The binder covers a surface of amicyanin, from Nocardiaceae, that is built from loops. A proline-rich stretch presents small rings and exposed backbone, and the neighbouring loops mix hydrophobic side chains with charged ones. The binder is a nanobody of 120 residues. Nothing here is measured: every structure and every effect on binding is a computed prediction.

Target sequence: MKALGLLAALSITLAATACSTSTTPAAPAEPAAENQVTVADRMFTPQSLTITAGETVTWVFADRAMAHNVVADDKSFRSELMQSGQFTHTFDTAGTYTYHCTPHPDMTATIIVEP

Starting design: QVQLQESGGGLVQPGGSLRLSCAASGSIPKIYSAGWYRQDPGKGRELVALIINDDEIFYAGSVKGRFTISRDNAKNTVYLEMSSLKPEDTAVYYCNAFLRLGTGGYRSFWGQGTQVTVSS

Numbering runs sequentially along each chain, with no antibody scheme. At the start, the binder's Y32 and S33 in CDR1 hydrogen bond to the target backbone at T102 and P103. In CDR2, L50 and I52 rest against the target's P103, E56 forms a salt bridge with its R78, and F58 lies over its A67, L81 and Q83. In CDR3, F98 and Y106 meet the target's P105, while framework residue L47 contacts its A65 to A67.

## Candidate 1: F98D

With F98D in CDR3, predicted binding improves. The phenylalanine lies against the target's H104, P105 and D106, whereas the aspartate forms a salt bridge with the target's R42. That pairing plausibly outweighs the lost ring and the like charge of nearby D106.

The pose also shifts, so the gain may not be purely local. The binder's Y32 reaches P103, and its Y37 gains contact with M66 and a hydrogen bond to the A67 backbone. Meanwhile its L47 loses the backbone bond to A65 and the contact with M66, and its F58 leaves A67. F98D is carried forward.

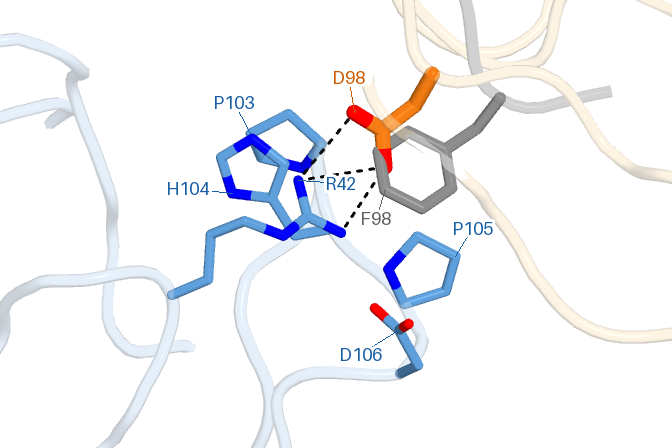
F98D beside the target's R42 and P103 to D106, with the old side chain in gray, the new one in orange and target residues in blue. Each close-up shows one of several predicted models, with close polar atoms joined by dashes; some don't hold up in repeat predictions, and the text doesn't count them.

## Candidate 2: Y32M

Introducing Y32M into CDR1 lowers the binder's predicted affinity. The tyrosine hydrogen bonds to the target's T102 backbone and rests on P103 and P105, but methionine finds no stable contact. The binder's L50 also loses touch with the target's L81. A flexible chain may settle poorly on these prolines, and Y32 stays.

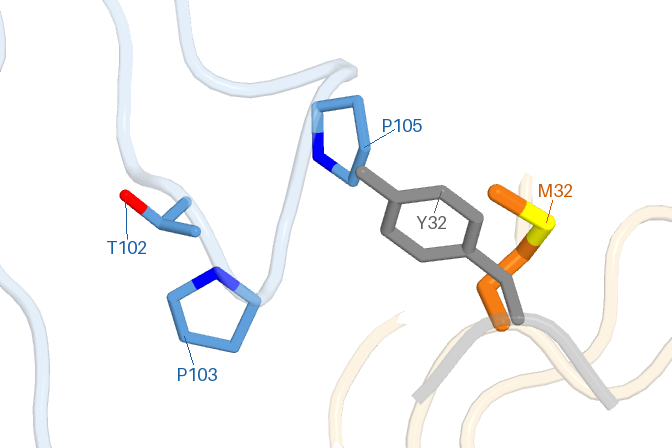
Y32M with the target's T102, P103 and P105.

## Candidate 3: D98L

D98L likely makes the binder far looser than the best design so far. The salt bridge to the target's R42 disappears, and leucine only grazes P103 and P105. It seems to give up a polar partner without fitting closely enough to compensate, so D98 stays.

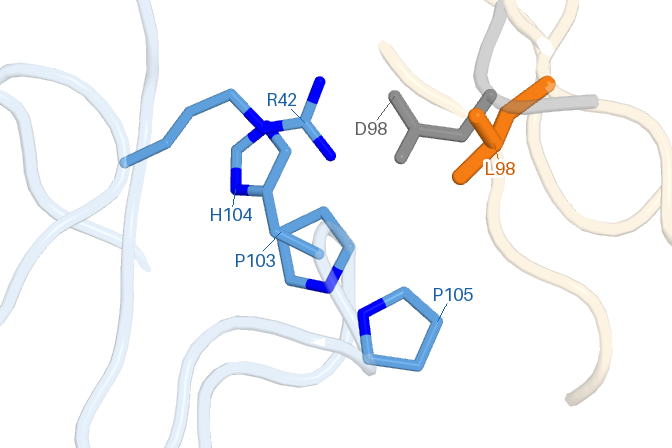
D98L with the target's R42, P103, H104 and P105.

## Candidate 4: L50V

As for L50V in CDR2, modelled binding is essentially unaffected. Leucine spans the target's L81 and P103, while the shorter valine reaches only L81. The P103 contact from this position appears dispensable when the side chain remains hydrophobic. With no gain, L50 is kept.

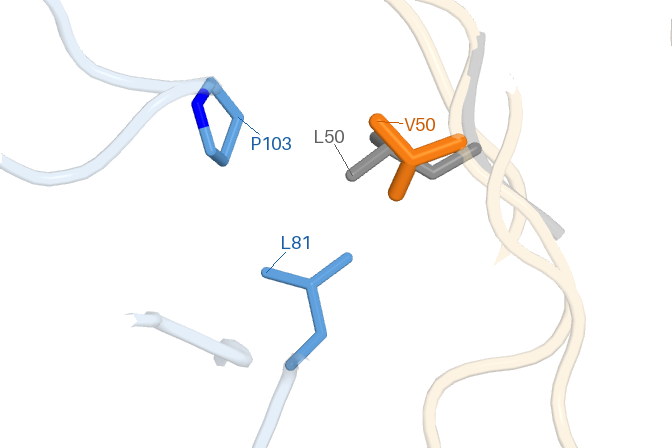
L50V with the target's L81 and P103.

## Candidate 5: D98N

Introducing D98N reduces the computed affinity. Asparagine has nearly the shape of aspartate but no charge, and it trades the salt bridge with the target's R42 for a hydrogen bond to the P103 backbone. The comparison suggests that the charge contributes to what aspartate achieves here, even with the target's D106 close by. D98 stays.

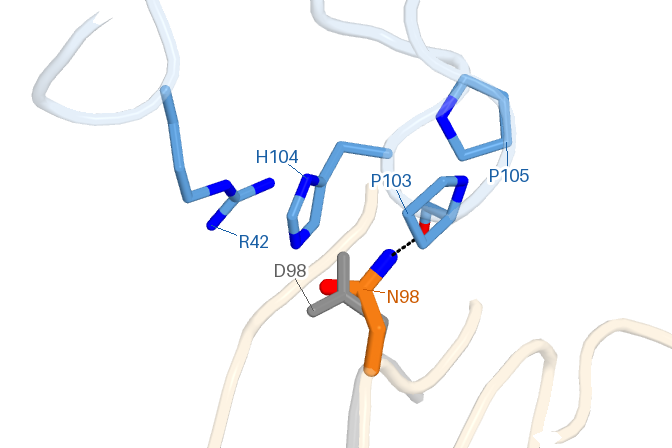
D98N with the target's R42, P103, H104 and P105.

## Candidate 6: Y32R and L50I

Together, Y32R and L50I likely make a looser binder than the best design so far. Arginine keeps the hydrogen bond to the target's T102 backbone and the contact with P105, but loses P103. Isoleucine, which branches closer to the backbone than leucine, only brushes the target's L81 and P103. Either substitution could be responsible, and neither is kept.

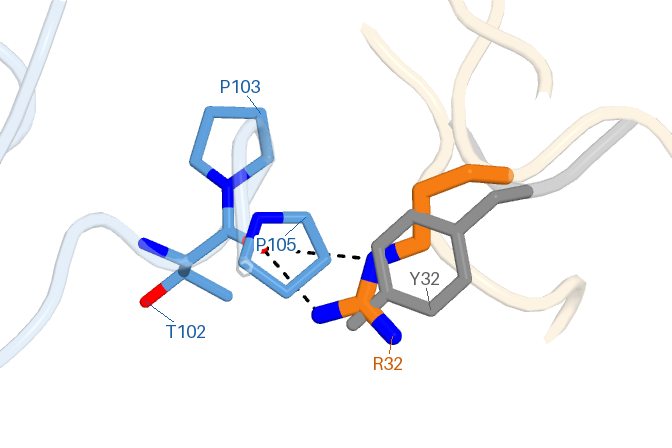
Y32R with the target's T102, P103 and P105.

## Candidate 7: F58H and Y106W

With F58H in CDR2 and Y106W in CDR3, predicted binding improves. Histidine lies against the target's L81, as the phenylalanine does. At binder position 106, tyrosine contacts the target's P105, and the larger tryptophan covers both P105 and the target's D106.

A broad aromatic face suits a proline ring, so the added coverage is a plausible explanation. The substitutions arrive together, however, and the gain cannot be assigned to either. Both are carried forward.

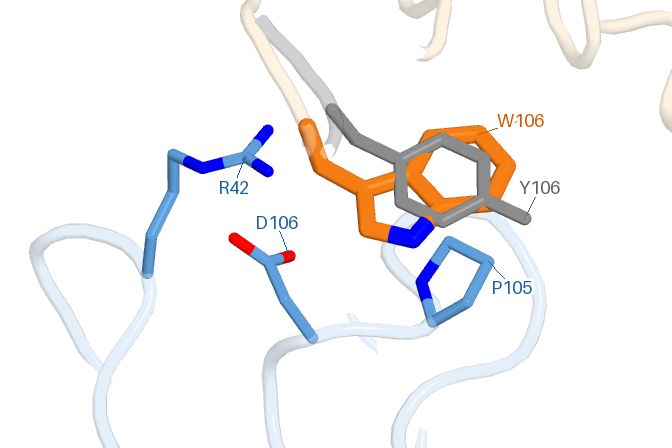
Y106W with the target's R42, P105 and D106.

## Candidate 8: S33Y

Introducing S33Y into CDR1 sharply lowers predicted affinity. Serine both touches the target's P103 and hydrogen bonds to its backbone. Tyrosine keeps the contact but loses the bond. Its hydroxyl sits at the far end of a bulky ring, probably out of position for a partner that serine reaches at short range. S33 stays.

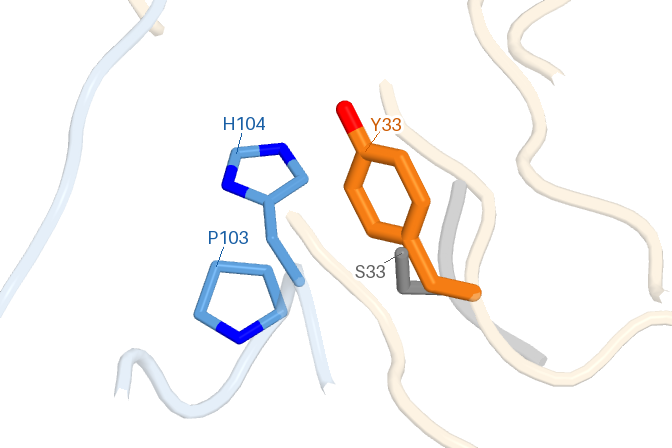
S33Y with the target's P103 and H104.

## Candidate 9: D98H

D98H likely makes the binder tighter than the best design so far. The salt bridge with the target's R42 is lost, but histidine rests against the target's H104 and hydrogen bonds to its D106.

Negative charge is therefore not required at this position. Histidine seems to combine ring contact, which phenylalanine also offers, with a polar bond to D106 that none of the other residues tried here makes. H98 is carried forward.

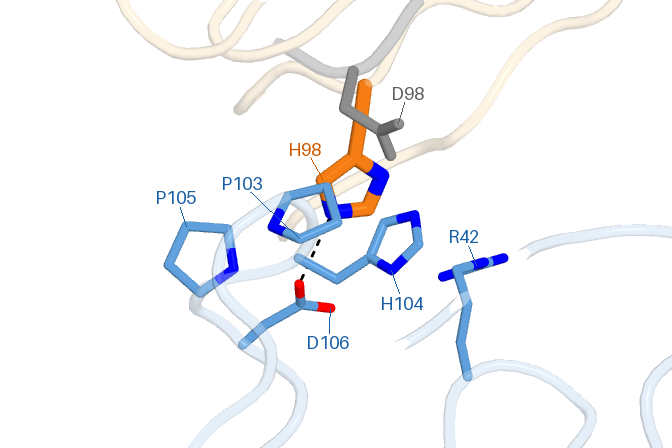
D98H with the target's R42 and P103 to D106.

## Candidate 10: Y32R

With Y32R alone, modelled binding suffers badly. In the best design so far, Y32 rests on the target's P103 and P105 without a hydrogen bond to T102. Arginine keeps those contacts and adds the bond to the T102 backbone, so the local contacts do not explain the drop.

Elsewhere, the binder's L47 and L50 both lose the target's L81, which may mean that arginine disturbs how the binder sits. Y32 stays.

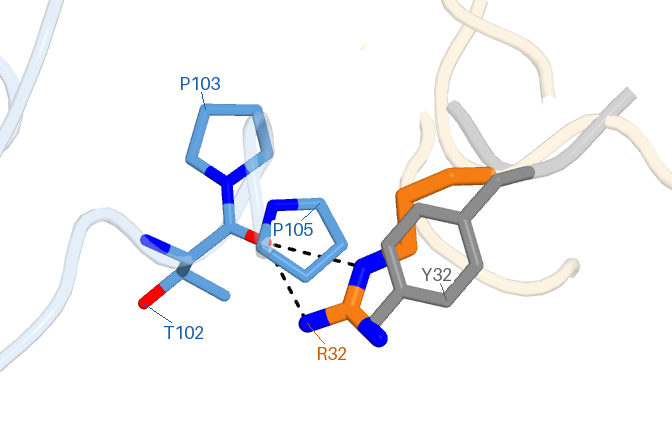
Y32R with the target's T102, P103 and P105.

## Candidate 11: W106K

Introducing W106K greatly lowers the expected affinity. Tryptophan covers the target's P105 and D106, whereas the lysine variant cannot be placed reliably on the target, leaving its contacts unknown. Lysine might seem a natural partner for the acidic D106, but the result suggests that a broad ring matters more than an opposite charge. The binder keeps W106.

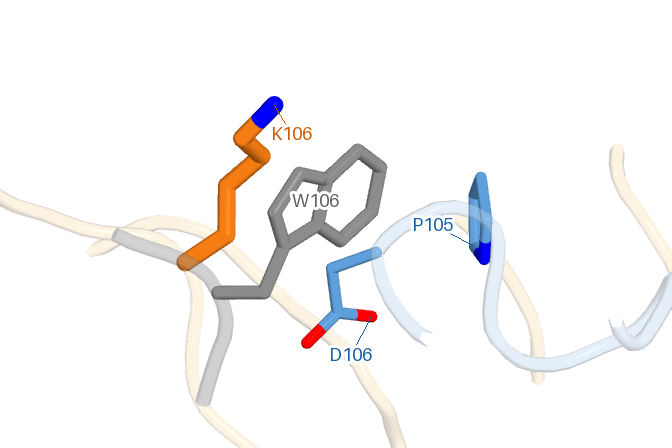
W106K, with the variant laid onto the earlier design's pose, beside the target's P105 and D106.

## Candidate 12: Y32A

Y32A likely leaves the binder neither tighter nor looser than the best design so far. Alanine still touches the target's P105 but gives up P103, and the binder's L50 loses L81.

The ring is evidently not essential in this design. Methionine and arginine may fare poorly because long, flexible chains are awkward here, although methionine's result comes from an earlier design. Y32 is kept.

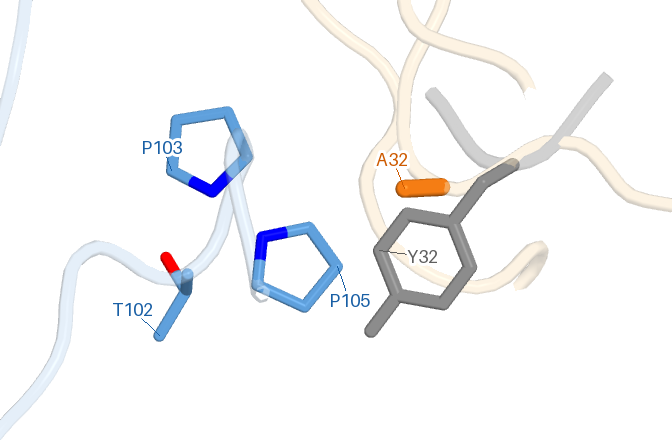
Y32A with the target's T102, P103 and P105.

## Candidate 13: Y32F and E56D

With Y32F and E56D, predicted binding is about the same. Phenylalanine meets the target's P103 and P105 just as tyrosine does. In CDR2, the shorter aspartate loses glutamate's salt bridge and only skims the target's R78. Unless the substitutions offset each other, neither the tyrosine hydroxyl nor the full salt bridge contributes much. Neither substitution is carried forward.

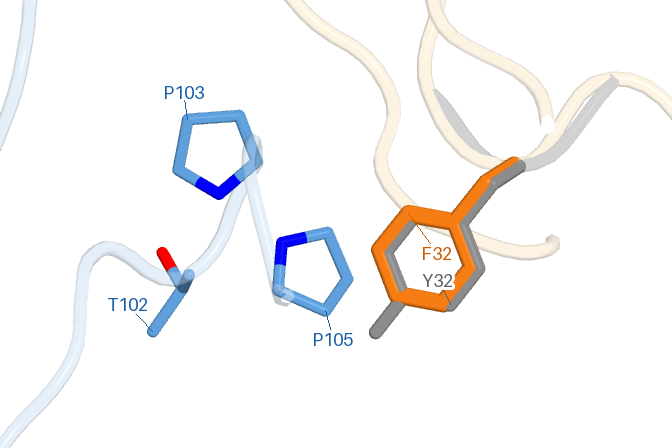
Y32F with the target's T102, P103 and P105.

## Candidate 14: Y32F and L50V

Introducing Y32F with L50V keeps the computed affinity roughly where it is. Phenylalanine again preserves the contacts with the target's P103 and P105. Valine loses P103 and now makes only marginal contact with the target's L81. This agrees with the earlier tolerance for valine, and the best design so far is unchanged.

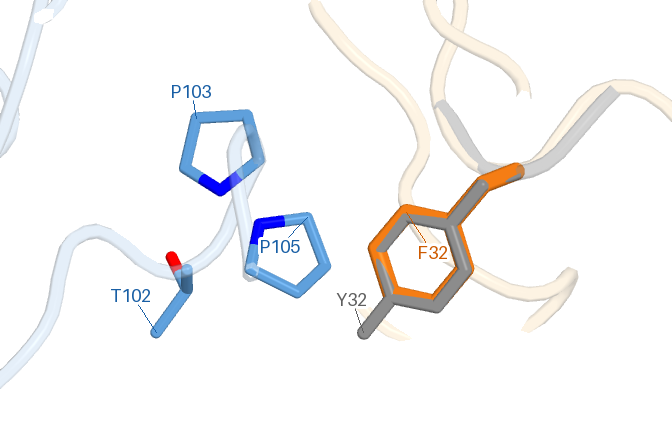
Y32F with the target's T102, P103 and P105.

## Candidate 15: S33P and E56Y

S33P with E56Y likely makes a far looser binder than the best design so far. Proline still touches the target's P103 but cannot donate a hydrogen bond to its backbone. Tyrosine at 56 exchanges the salt bridge with the target's R78 for contact with T102, and the binder's Y32 loses P105.

The missing backbone bond echoes S33Y, though the effects of the two substitutions cannot be separated. Neither is kept.

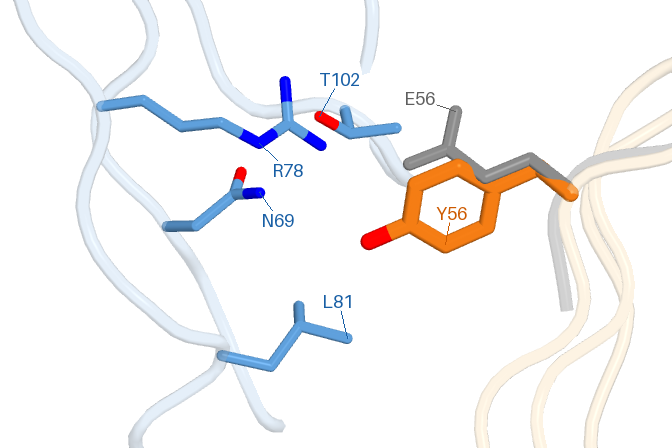
E56Y with the target's N69, R78, L81 and T102.

## Candidate 16: L50D and S108G

With L50D and S108G, modelled binding suffers severely. Aspartate scarcely reaches the target's L81 and P103, which leucine spans. In CDR3, serine rests against the target's R42, and glycine all but loses that contact.

Valine's reduced contact is tolerated, so a charge beside hydrophobic residues is a more plausible problem than shorter reach. Glycine could also make the loop more mobile, and the cause remains unresolved. Neither substitution is kept.

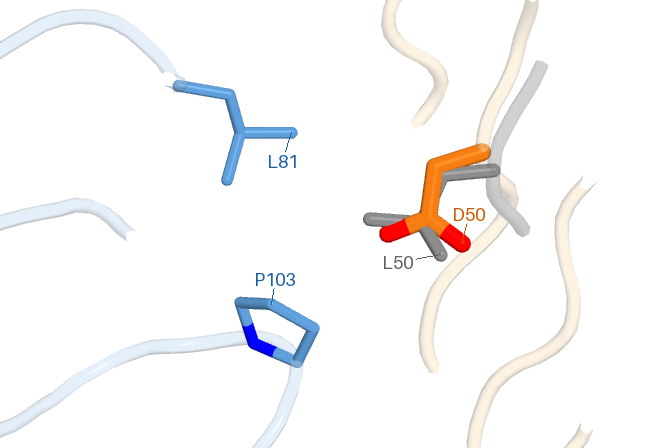
L50D with the target's L81 and P103.

## Candidate 17: Y32W

Introducing Y32W leaves predicted affinity about level. Tryptophan retains tyrosine's contacts with the target's P103 and P105 and adds a hydrogen bond to the T102 backbone. As with arginine, gaining that bond brings no overall benefit. Y32 stays.

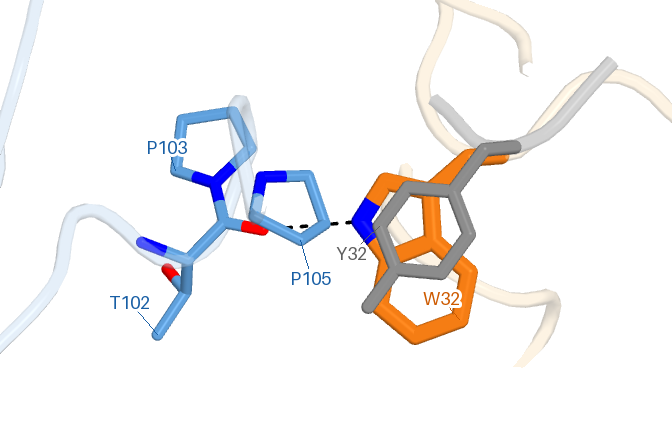
Y32W with the target's T102, P103 and P105.

## The final design

The best design overall is candidate 9, which differs from the start by F58H, F98H and Y106W. Its predicted binding is far better than that of the starting design, and its interface is modelled with confidence.

Final design: QVQLQESGGGLVQPGGSLRLSCAASGSIPKIYSAGWYRQDPGKGRELVALIINDDEIHYAGSVKGRFTISRDNAKNTVYLEMSSLKPEDTAVYYCNAHLRLGTGGWRSFWGQGTQVTVSS

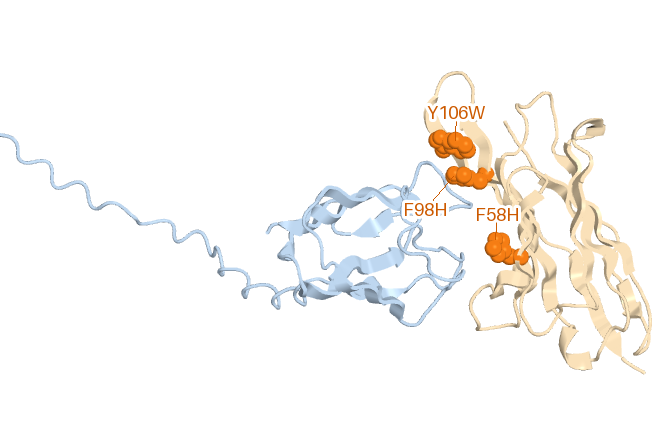
The whole final complex, with the target in pale blue, the binder in pale orange and the side chains that differ from the start as orange spheres.

## What this target wants

The predictions favor close coverage of the target's P103 to D106 by binder positions 33, 98 and 106. Position 33 does best with serine, small and able to hydrogen bond to the P103 backbone. Position 98 favors histidine, which meets H104 and bonds to D106, with aspartate reaching R42 as the next choice. Position 106 favors an aromatic ring over P105, with tryptophan improving the prediction in company with H58.

Around that core, the predictions favor a hydrophobic leucine or valine at binder position 50, near the target's L81. Position 32 accepts aromatic rings or alanine, and position 56 accepts either acidic residue near the target's R78. The binder's framework residues Y37, R45, L47 and W110 cover the target's R64 to A67, though their importance is untested.

The substitutions to avoid, by these predictions, are tyrosine at 33, leucine or asparagine at 98, lysine at 106, and methionine or arginine at 32. Proline at 33, aspartate at 50, tyrosine at 56 and glycine at 108 are also suspect, but each appears only in a pair. An added hydrogen bond or an opposite charge is no guarantee of better predicted binding if the side chain's shape does not suit this surface.